# Mutating a nanobody against a DUF6596 domain-containing protein

The target is a DUF6596 domain-containing protein from Micrococcales.

Target sequence: MLVAELLGDEPEAWGLAALLTFAQSRAPARASEPWPPIQEQDTALWDSRLIRQAEAFLHRAHRLGAPLGRFQLEAAIQSVHGDRKRTGRLDTGRLLQLYDGLIAVAPTQGAVAARAAVLAADK

Starting nanobody, numbered sequentially along its chain: QVQLVESGGGLVQPGGSLRLSCAASGSISSIKGMGWYRQAPGEQRESVASMTRGGNIKYADSVKGRFTISRDNAKNTVALQMNSLKPEDTAVYYCHAETWDDDQPDLYWGQGTQVTVSS

In silico complex, binder last:
């Protein structure tokens, strides 16, 4: 609603908006205990409308410029996960490529651990 | 669905020059930007130079004035001319491409090419 007025020409601001919208799209899947990892969540519980909105925000970030920053990369990773709702499969090759980029820009222990988890699940 | 192949790395003395090349193939119409990252042993991968489809160029401060990124649209190739090389430029250099296919951005990396600057 006010997001477009606040974000303007800042690609990383649109990336953050996308990331938060992806997180909101999965809120129903987090209502159950225990809270399953994203790869095990029932995608029928994910809100497709919010997924499309998040991808639209990420598209606006891309139009404004390159290279991809931290929030854009985090959102792109969430977009790969969101694709599982449509396709039923997780493209781990794409995830690994995106995590390499994320770690190069923002090397956090969380990102390194998440990348390792993708590698382990792929085996 | 984009493949990147780097070439042009090697051993060079300080003050020397190298030219790296990266050829893109596959779904190349989706590429919105290309560029170069590098990674020295024990270090994080870092951006060196990037160029968008629209021609916007960015350089890391450490290479400004010494490195030049260019492209040949007819061959879907991006090049990095590296002049006045220093020992601290020693690293594996990775070509990368940022793509937008439908509503999904993706990032692709080449296999890397070694650049060694040593006496």
């Amino acid at each position: 609603m006010l997001v477009a007025e606040l974000l303007g020409d800042e690609p990383e601001a649109w990336g953050l908006a996308a990331l938060l919208t992806f997180a909101q799209s999965r809120a129903p899947a987090r209502a159950s205990e225990p809270w399953p990892p994203i790869q095990e969540q029932d995608t029928a519980l994910w809100d497709s409308r919010l997924i499309r909105q998040a991808e639209a925000f990420l598209h606006r970030a891309h139009r404004l410029g390159a290279p991809l920053g931290r929030f854009q990369l985090e959102a792109a990773i969430q977009s790969v996960h969101g694709d599982r709702k449509r396709t039923g499969r997780l493209d781990t090759g794409r995830l690994l490529q995106l995590y390499d980029g994320l770690i190069a820009v923002a090397p956090t222990q969380g990102a390194v651990a998440a990348r390792a988890a993708v590698l382990a699940a792929d085996k | 669905q984009v493949q990147l192949v780097e070439s042009g790395g090697g051993l060079v003395q300080p003050g020397g020059s190298l030219r790296l090349s990266c050829a893109a193939s596959g779904s190349i119409s989706s590429i919105k930007g290309m560029g170069w990252y590098r990674q020295a042993p024990g270090e994080q991968r870092e951006s060196v130079a990037s160029m968008t489809r629209g021609g916007n160029i960015k350089y890391a401060d450490s290479v400004k004035g010494r490195f030049t990124i260019s492209r040949d649209n007819a061959k879907n190739t991006v090049a990095l001319q590296m002049n006045s090389l220093k020992p601290e430029d020693t690293a594996v250099y990775y070509c990368h491409a940022e793509t937008w296919d439908d509503d999904q951005p993706d990032l692709y990396w080449g296999q890397g090419t070694q650049v060694t600057v040593s006496s």

All structures and binding effects here are model predictions, and experiments could show something different.

## Round 1: p.Asp103Arg

The binder's Asp103, in CDR3, sits close to the like charge of target Glu55. With p.Asp103Arg, the binder is predicted to end up binding far better.

Arg103 rests against Glu55 and forms a salt bridge with it. Turning repulsion into attraction probably explains the gain, even with the target's positive Arg86 nearby. This becomes the baseline.

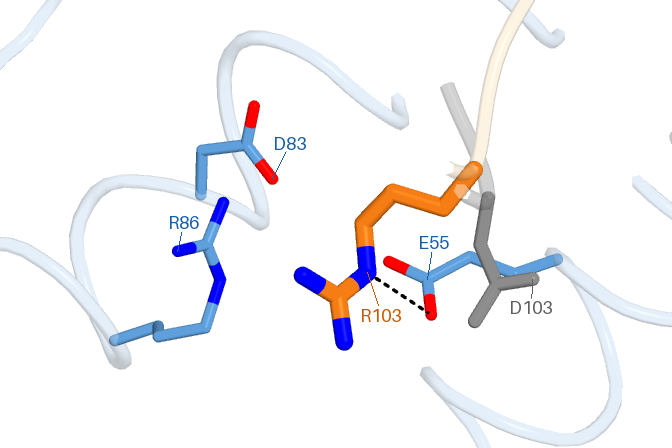
Close-up of p.Asp103Arg with target Glu55, Asp83 and Arg86, showing the old side chain in gray, the new one in orange and target residues in blue. Dashes in these pictures mark polar contacts in a single prediction; some don't hold up in repeat predictions, and the text doesn't count them.

## Round 2: p.Gly33Thr

Gly33, in the binder's CDR1, has no lasting contact with the target. Predicted affinity after p.Gly33Thr stays about level with the baseline.

Threonine finds no steady partner either, which may be why it matters so little. The baseline keeps glycine.

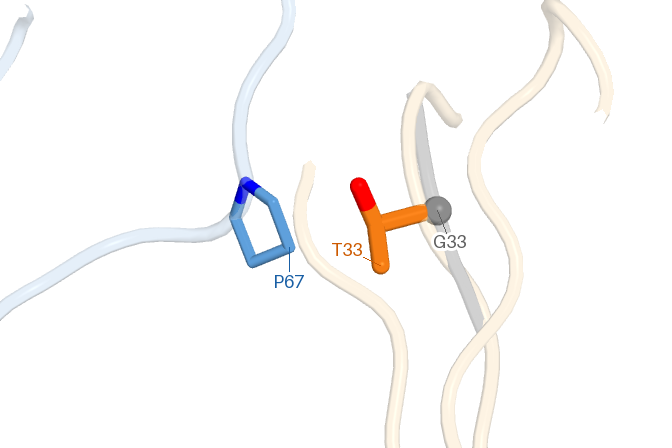
Close-up of p.Gly33Thr with target Pro67.

## Round 3: p.Gln104Glu/p.Asp106His

In CDR3, Gln104 hydrogen-bonds to target Ser79, Asp83 and the Val80 backbone, while Asp106 forms a salt bridge with target Arg94. In this variant, the binder's modelled hold is far weaker.

Glu104 pairs with Arg94 but brings negative charge near the target's Glu55 and Asp83. His106 offers Arg94 a hydrogen bond in place of the salt bridge. Either change could be costly, and neither is kept.

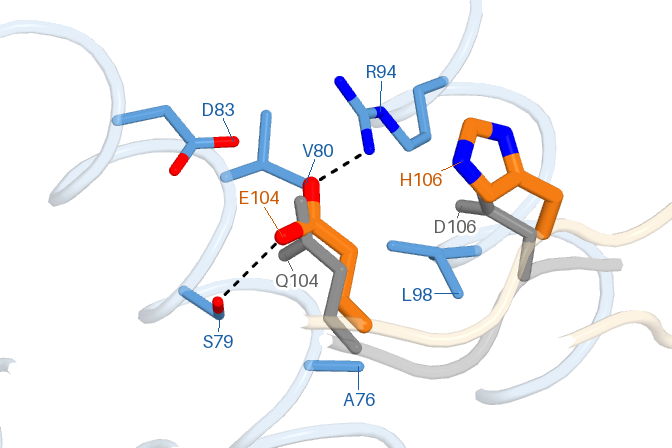
Close-up of p.Gln104Glu/p.Asp106His with target residues including Ser79, Asp83 and Arg94.

## Round 4: p.Gln104Asp/p.Asp106Glu/p.Tyr108Thr

Gln104 and Asp106 again start out bonded to the target around Asp83 and Arg94, and their CDR3 neighbor Tyr108 only grazes target Gln97. The prediction flags this trio as probably far looser than the baseline.

No reliable bound arrangement emerges, so there are no new contacts to read. An acid at binder position 104 may again clash with target Asp83, but the effects cannot be separated. The baseline stands.

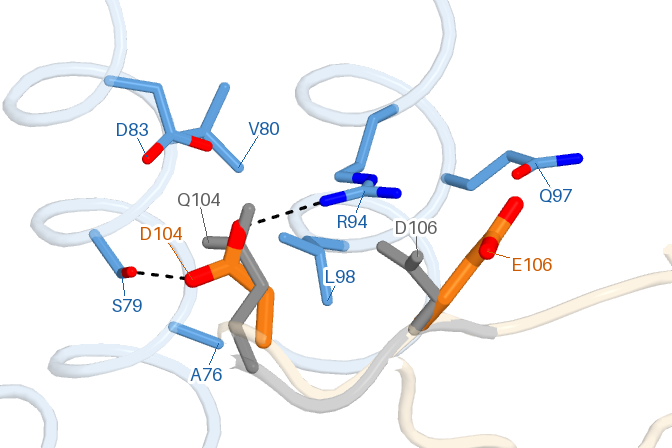
Close-up of p.Gln104Asp/p.Asp106Glu with target residues including Ser79, Asp83 and Arg94.

## Round 5: p.Asp106Glu

This time only the binder's Asp106, the salt-bridge partner of target Arg94, changes. Predicted binding moves neither up nor down to any real degree.

The longer Glu106 keeps the bridge, so charge seems to matter more than length here. That points to the other mutations for the loss in round 4. Asp106 stays.

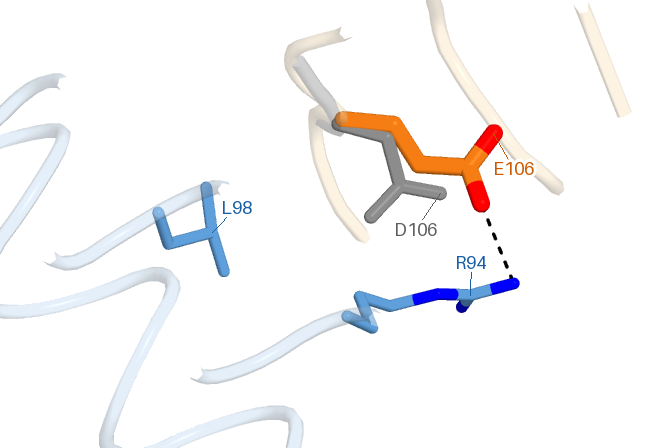
Close-up of p.Asp106Glu with target Arg94 and Leu98.

## Round 6: p.Ser50Leu/p.Glu98Ala/p.Arg103Tyr

Ser50, in CDR2, brushes target Pro67. In CDR3, Glu98 lies against the target's Pro67 and Leu68 and bonds to the Leu68 backbone, while Arg103 pairs with target Glu55. The variant shows far poorer predicted binding.

The model cannot place it with confidence. Alanine has no side-chain hydrogen bond to offer and tyrosine cannot form a salt bridge, both plausible costs. All three mutations are dropped.

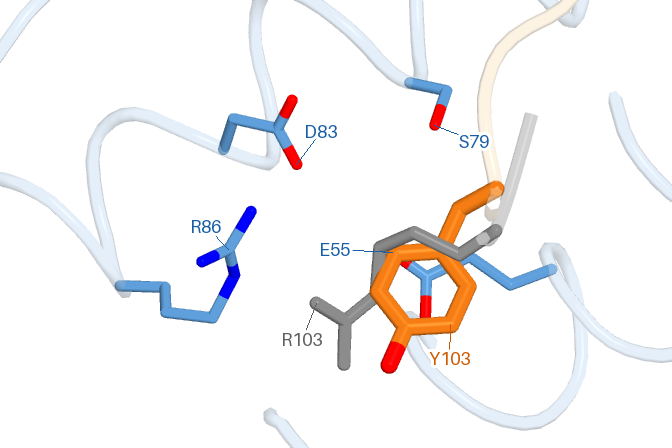
Close-up of p.Arg103Tyr, laid onto the earlier design's pose, with target Glu55, Ser79, Asp83 and Arg86.

## Round 7: p.Thr52Tyr/p.Glu98Phe

The binder's Thr52, in CDR2, touches target Pro67, and Glu98 bonds to the same target loop at Leu68. With this pair, the binder is expected to bind far worse.

Tyr52 spreads over target Gly65, Ala66 and Pro67, and Phe98 meets target His62 and Leu68. The bond to the Leu68 backbone is gone, as is framework Trp109's grip on target Gln97. Added bulk apparently fails to make up for those losses, and the baseline holds.

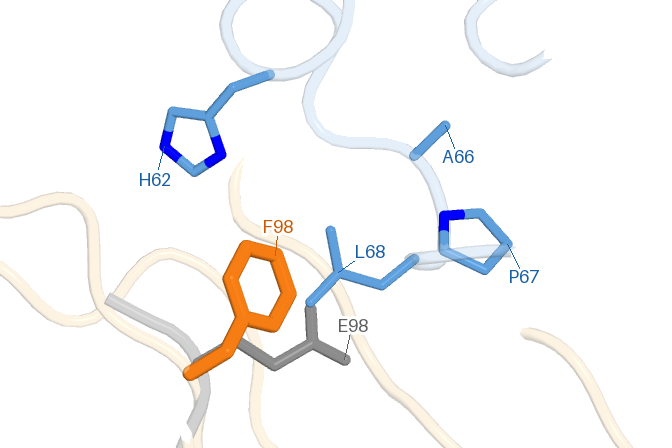
Close-up of p.Glu98Phe with target His62, Ala66, Pro67 and Leu68.

## Round 8: p.Glu98Leu/p.Leu107Asp

Besides Glu98 at the target loop, this round changes CDR3's Leu107, which nestles among the target's Leu68, Leu73 and Leu98. Computed affinity falls far below the baseline.

There is no trustworthy pose to inspect. Placing a charge among leucines is usually expensive, and leucine cannot reproduce the hydrogen bond of the binder's Glu98, so both mutations are suspects. Neither is retained.

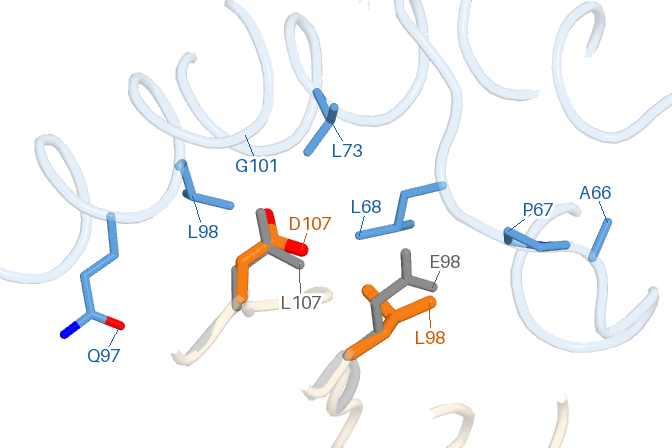
Close-up of p.Glu98Leu/p.Leu107Asp, laid onto the earlier design's pose, with target residues including Leu68, Leu73 and Leu98.

## Round 9: p.Gly33Thr/p.Lys58His/p.Glu98Arg

The binder's Gly33 and CDR2 Lys58 make no steady contact, while Glu98 holds the backbone of target Leu68. In this variant, the predicted hold on the target is stronger.

Arg98 hydrogen-bonds to the backbone of target Gly65 and Ala66 and still leans on Leu68. Thr33 meets target Gly65, His58 meets Pro67, and framework Tyr37 now bonds to the Leu68 backbone. Arginine suits exposed backbone carbonyls, and the broader grip on this loop likely helps, though no single mutation can claim the gain. All three enter the baseline.

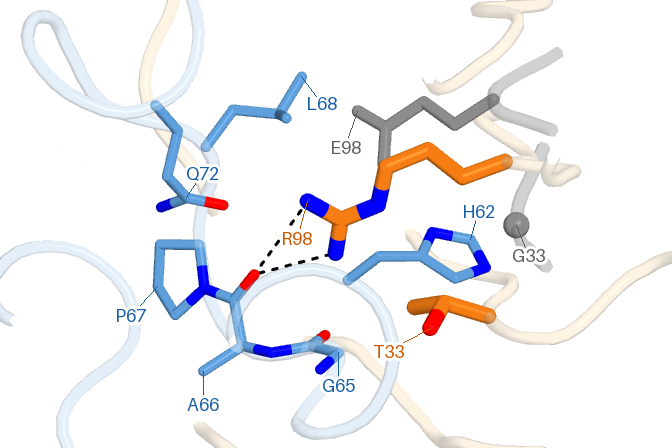
Close-up of p.Gly33Thr/p.Glu98Arg with target residues including Gly65, Ala66, Pro67 and Leu68.

## Round 10: p.Thr33Ser/p.Asp101Glu

The binder's Thr33 touches target Gly65, and in this baseline CDR3's Asp101 forms a salt bridge with target Arg94. The pair is predicted to be practically indistinguishable from the baseline.

Ser33 loses its contact and Glu101 only skims Arg94, suggesting that neither original interaction is essential. The baseline is unchanged.

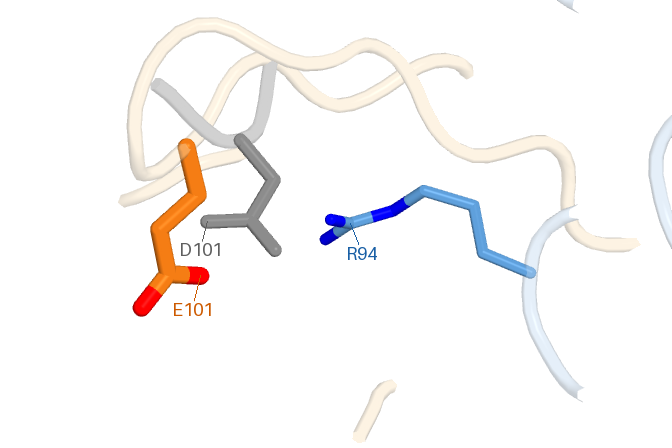
Close-up of p.Asp101Glu with target Arg94.

## Round 11: p.Trp100Gln

Trp100, in CDR3, lies across Leu58, His59 and His62 on a target helix. With p.Trp100Gln, predicted binding heads sharply downward.

Gln100 makes no stable contact, and the binder's Tyr37 also lets go of target Leu68. The broad indole ring probably anchors CDR3 in a way that a smaller, polar side chain cannot. Tryptophan stays.

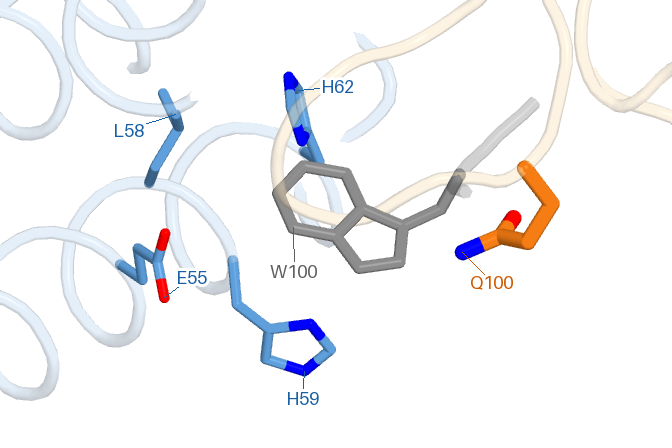
Close-up of p.Trp100Gln with target Glu55, Leu58, His59 and His62.

## Round 12: p.Asp101Leu/p.Arg103Pro

Both binder residues form salt bridges, Asp101 with target Arg94 and Arg103 with target Glu55. This variant shows far poorer binding in the model.

Leu101 hardly reaches Arg94, and Pro103 touches Glu55 without a charge to pair with it. The binder's Trp100 also slips off target Leu58. Rounds 1 and 10 make losing the arginine the likelier cause, and proline may distort the loop too. Both mutations are discarded.

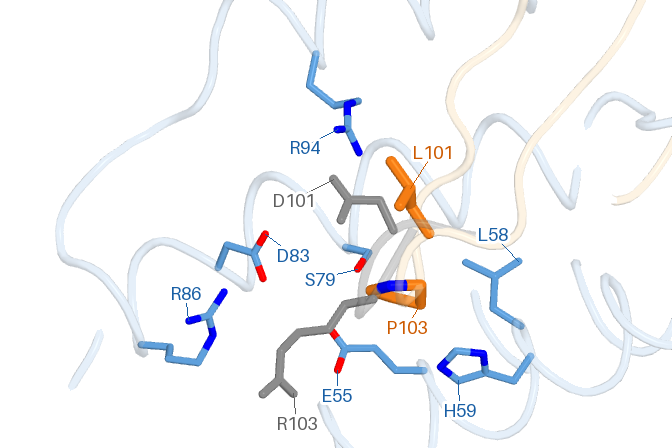
Close-up of p.Asp101Leu/p.Arg103Pro with target residues including Glu55, Arg86 and Arg94.

## Round 13: p.Thr99Ser/p.Pro105Leu

In CDR3, Thr99 lightly touches target His62 and Pro105 rests on target Ala76. With these mutations, the binder is predicted to bind better.

Ser99 remains peripheral, while Leu105 keeps Ala76 and extends to target Leu98. Fuller coverage of this hydrophobic patch is a plausible explanation, although the two changes are not tested apart. Both join the baseline.

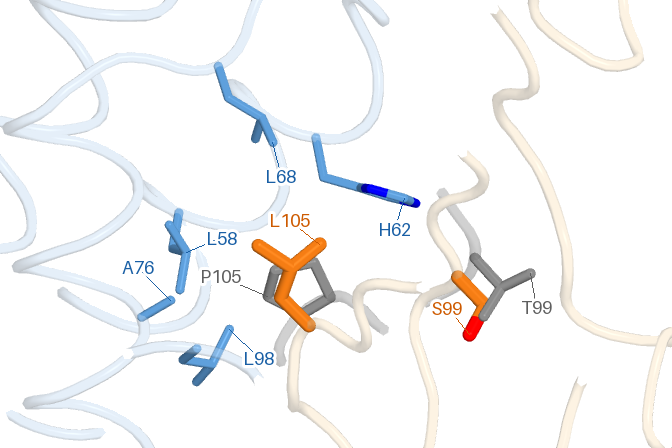
Close-up of p.Thr99Ser/p.Pro105Leu with target residues including His62, Ala76 and Leu98.

## Round 14: p.Asn56Tyr/p.Gln104Tyr

Asn56, in CDR2, hydrogen-bonds to the backbone of target Leu64, and Gln104 bonds to target Ser79 and the Val80 backbone. Predicted affinity is diminished against the baseline.

Tyr56 makes only glancing contact with Leu64. Tyr104 gains a bond to target Asp83 but gives up those to Ser79 and Val80. The smaller amides seem better fitted to these polar partners, and both remain.

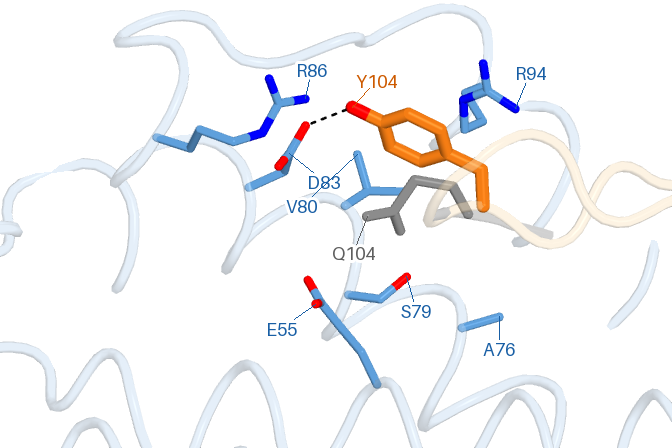
Close-up of p.Gln104Tyr with target residues including Ser79, Val80, Asp83 and Arg94.

## Round 15: p.Lys32Asn/p.Asp101Arg

Lys32, in CDR1, leans on target His62, and Asp101 pairs with target Arg94. In this variant, the modelled hold is essentially unchanged.

Asn32 just brushes target His62 and Arg63. Arg101 puts a like charge beside Arg94, but its backbone and that of the binder's Leu105 now hydrogen-bond to that residue, perhaps offsetting the repulsion. The baseline carries on without these mutations.

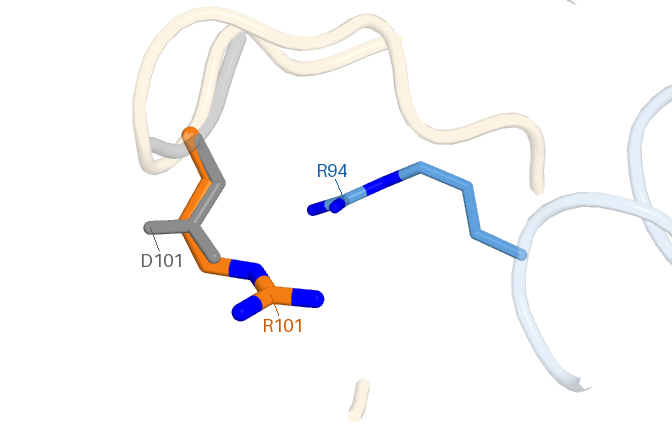
Close-up of p.Asp101Arg with target Arg94.

## Round 16: p.Lys32Ser/p.Arg98Tyr

The binder's Lys32 contacts target His62, while Arg98 bonds to the backbone of target Gly65 and Ala66. The prediction marks this pair as probably far looser than the baseline.

Ser32 hydrogen-bonds to His62. Tyr98 keeps the bond to Ala66 but loses Gly65, and the binder's Asp102 loses a salt bridge with target Arg86. Since Lys32 appeared replaceable in round 15, the arginine's removal is the stronger suspect. Neither mutation is kept.

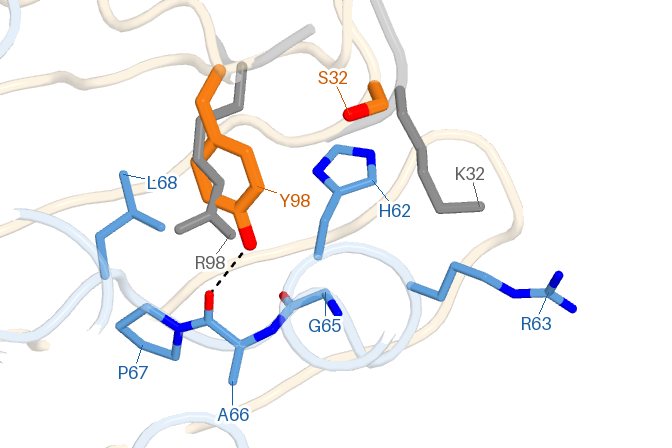
Close-up of p.Lys32Ser/p.Arg98Tyr with target residues including His62, Gly65, Ala66 and Leu68.

## Round 17: p.Asn56Ala/p.Leu105Phe

The binder's Asn56 bonds to the backbone of target Leu64, and Leu105 covers target Ala76 and Leu98. Here the computed direction of binding is steeply downward.

Ala56 loses contact. Phe105 additionally reaches target His62 and Leu68, but Trp100 comes off target Leu58 and Asp101 loses its bridge to target Arg94. The ring may crowd CDR3, the missing asparagine bond may matter, or both. The baseline stays.

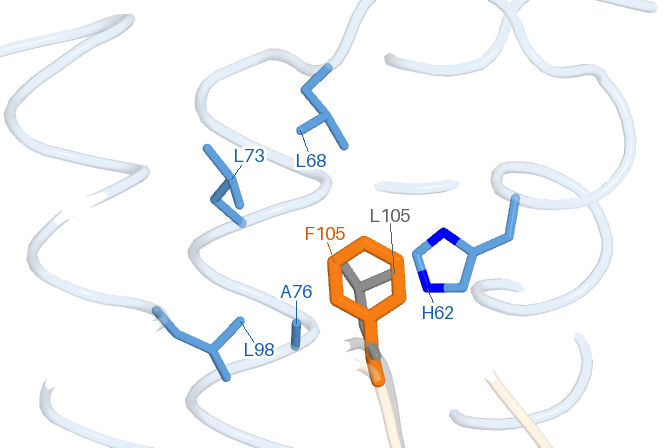
Close-up of p.Leu105Phe with target His62, Leu68, Leu73, Ala76 and Leu98.

## The final design

The best design comes from round 13 and carries p.Gly33Thr/p.Lys58His/p.Glu98Arg/p.Thr99Ser/p.Asp103Arg/p.Pro105Leu. It is predicted to bind far better than the starting nanobody, with a confidently modelled interface.

Final sequence: QVQLVESGGGLVQPGGSLRLSCAASGSISSIKTMGWYRQAPGEQRESVASMTRGGNIHYADSVKGRFTISRDNAKNTVALQMNSLKPEDTAVYYCHARSWDDRQLDLYWGQGTQVTVSS

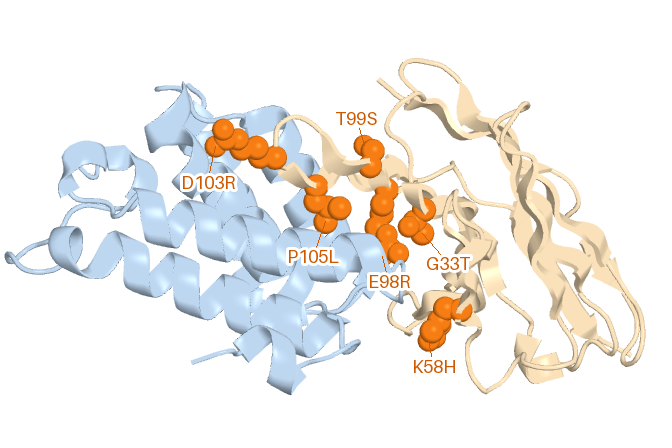
The whole final complex, with the target in pale blue, the binder in pale orange and side chains that differ from the start as orange spheres.

## What this target wants from a binder

The predictions favor an interface carried by CDR3. The clearest evidence, from single mutations, supports arginine at binder position 103, opposite target Glu55, and tryptophan at position 100, across target Leu58, His59 and His62.

Combined mutations give less certain support to the rest. The target loop from Leu64 to Leu68 appears to reward backbone hydrogen bonds, supplied by the binder's Arg98 and Asn56 with help from Tyr37 and Ser50. Leucines at binder positions 105 and 107 suit the hydrophobic surface around target Leu68, Ala76 and Leu98. The predictions also favor neutral glutamine at binder position 104, by target Ser79 and Val80, and either acid at 106, facing target Arg94. Binder positions 32, 33 and 101 look more tolerant.

The modelled losses argue against acids at binder positions 103, 104 and 107, a small polar replacement for Trp100, and hydrophobic or aromatic side chains at 98. Extra bulk, such as phenylalanine at 105, also calls for caution, since touching more of this target does not reliably improve predicted binding.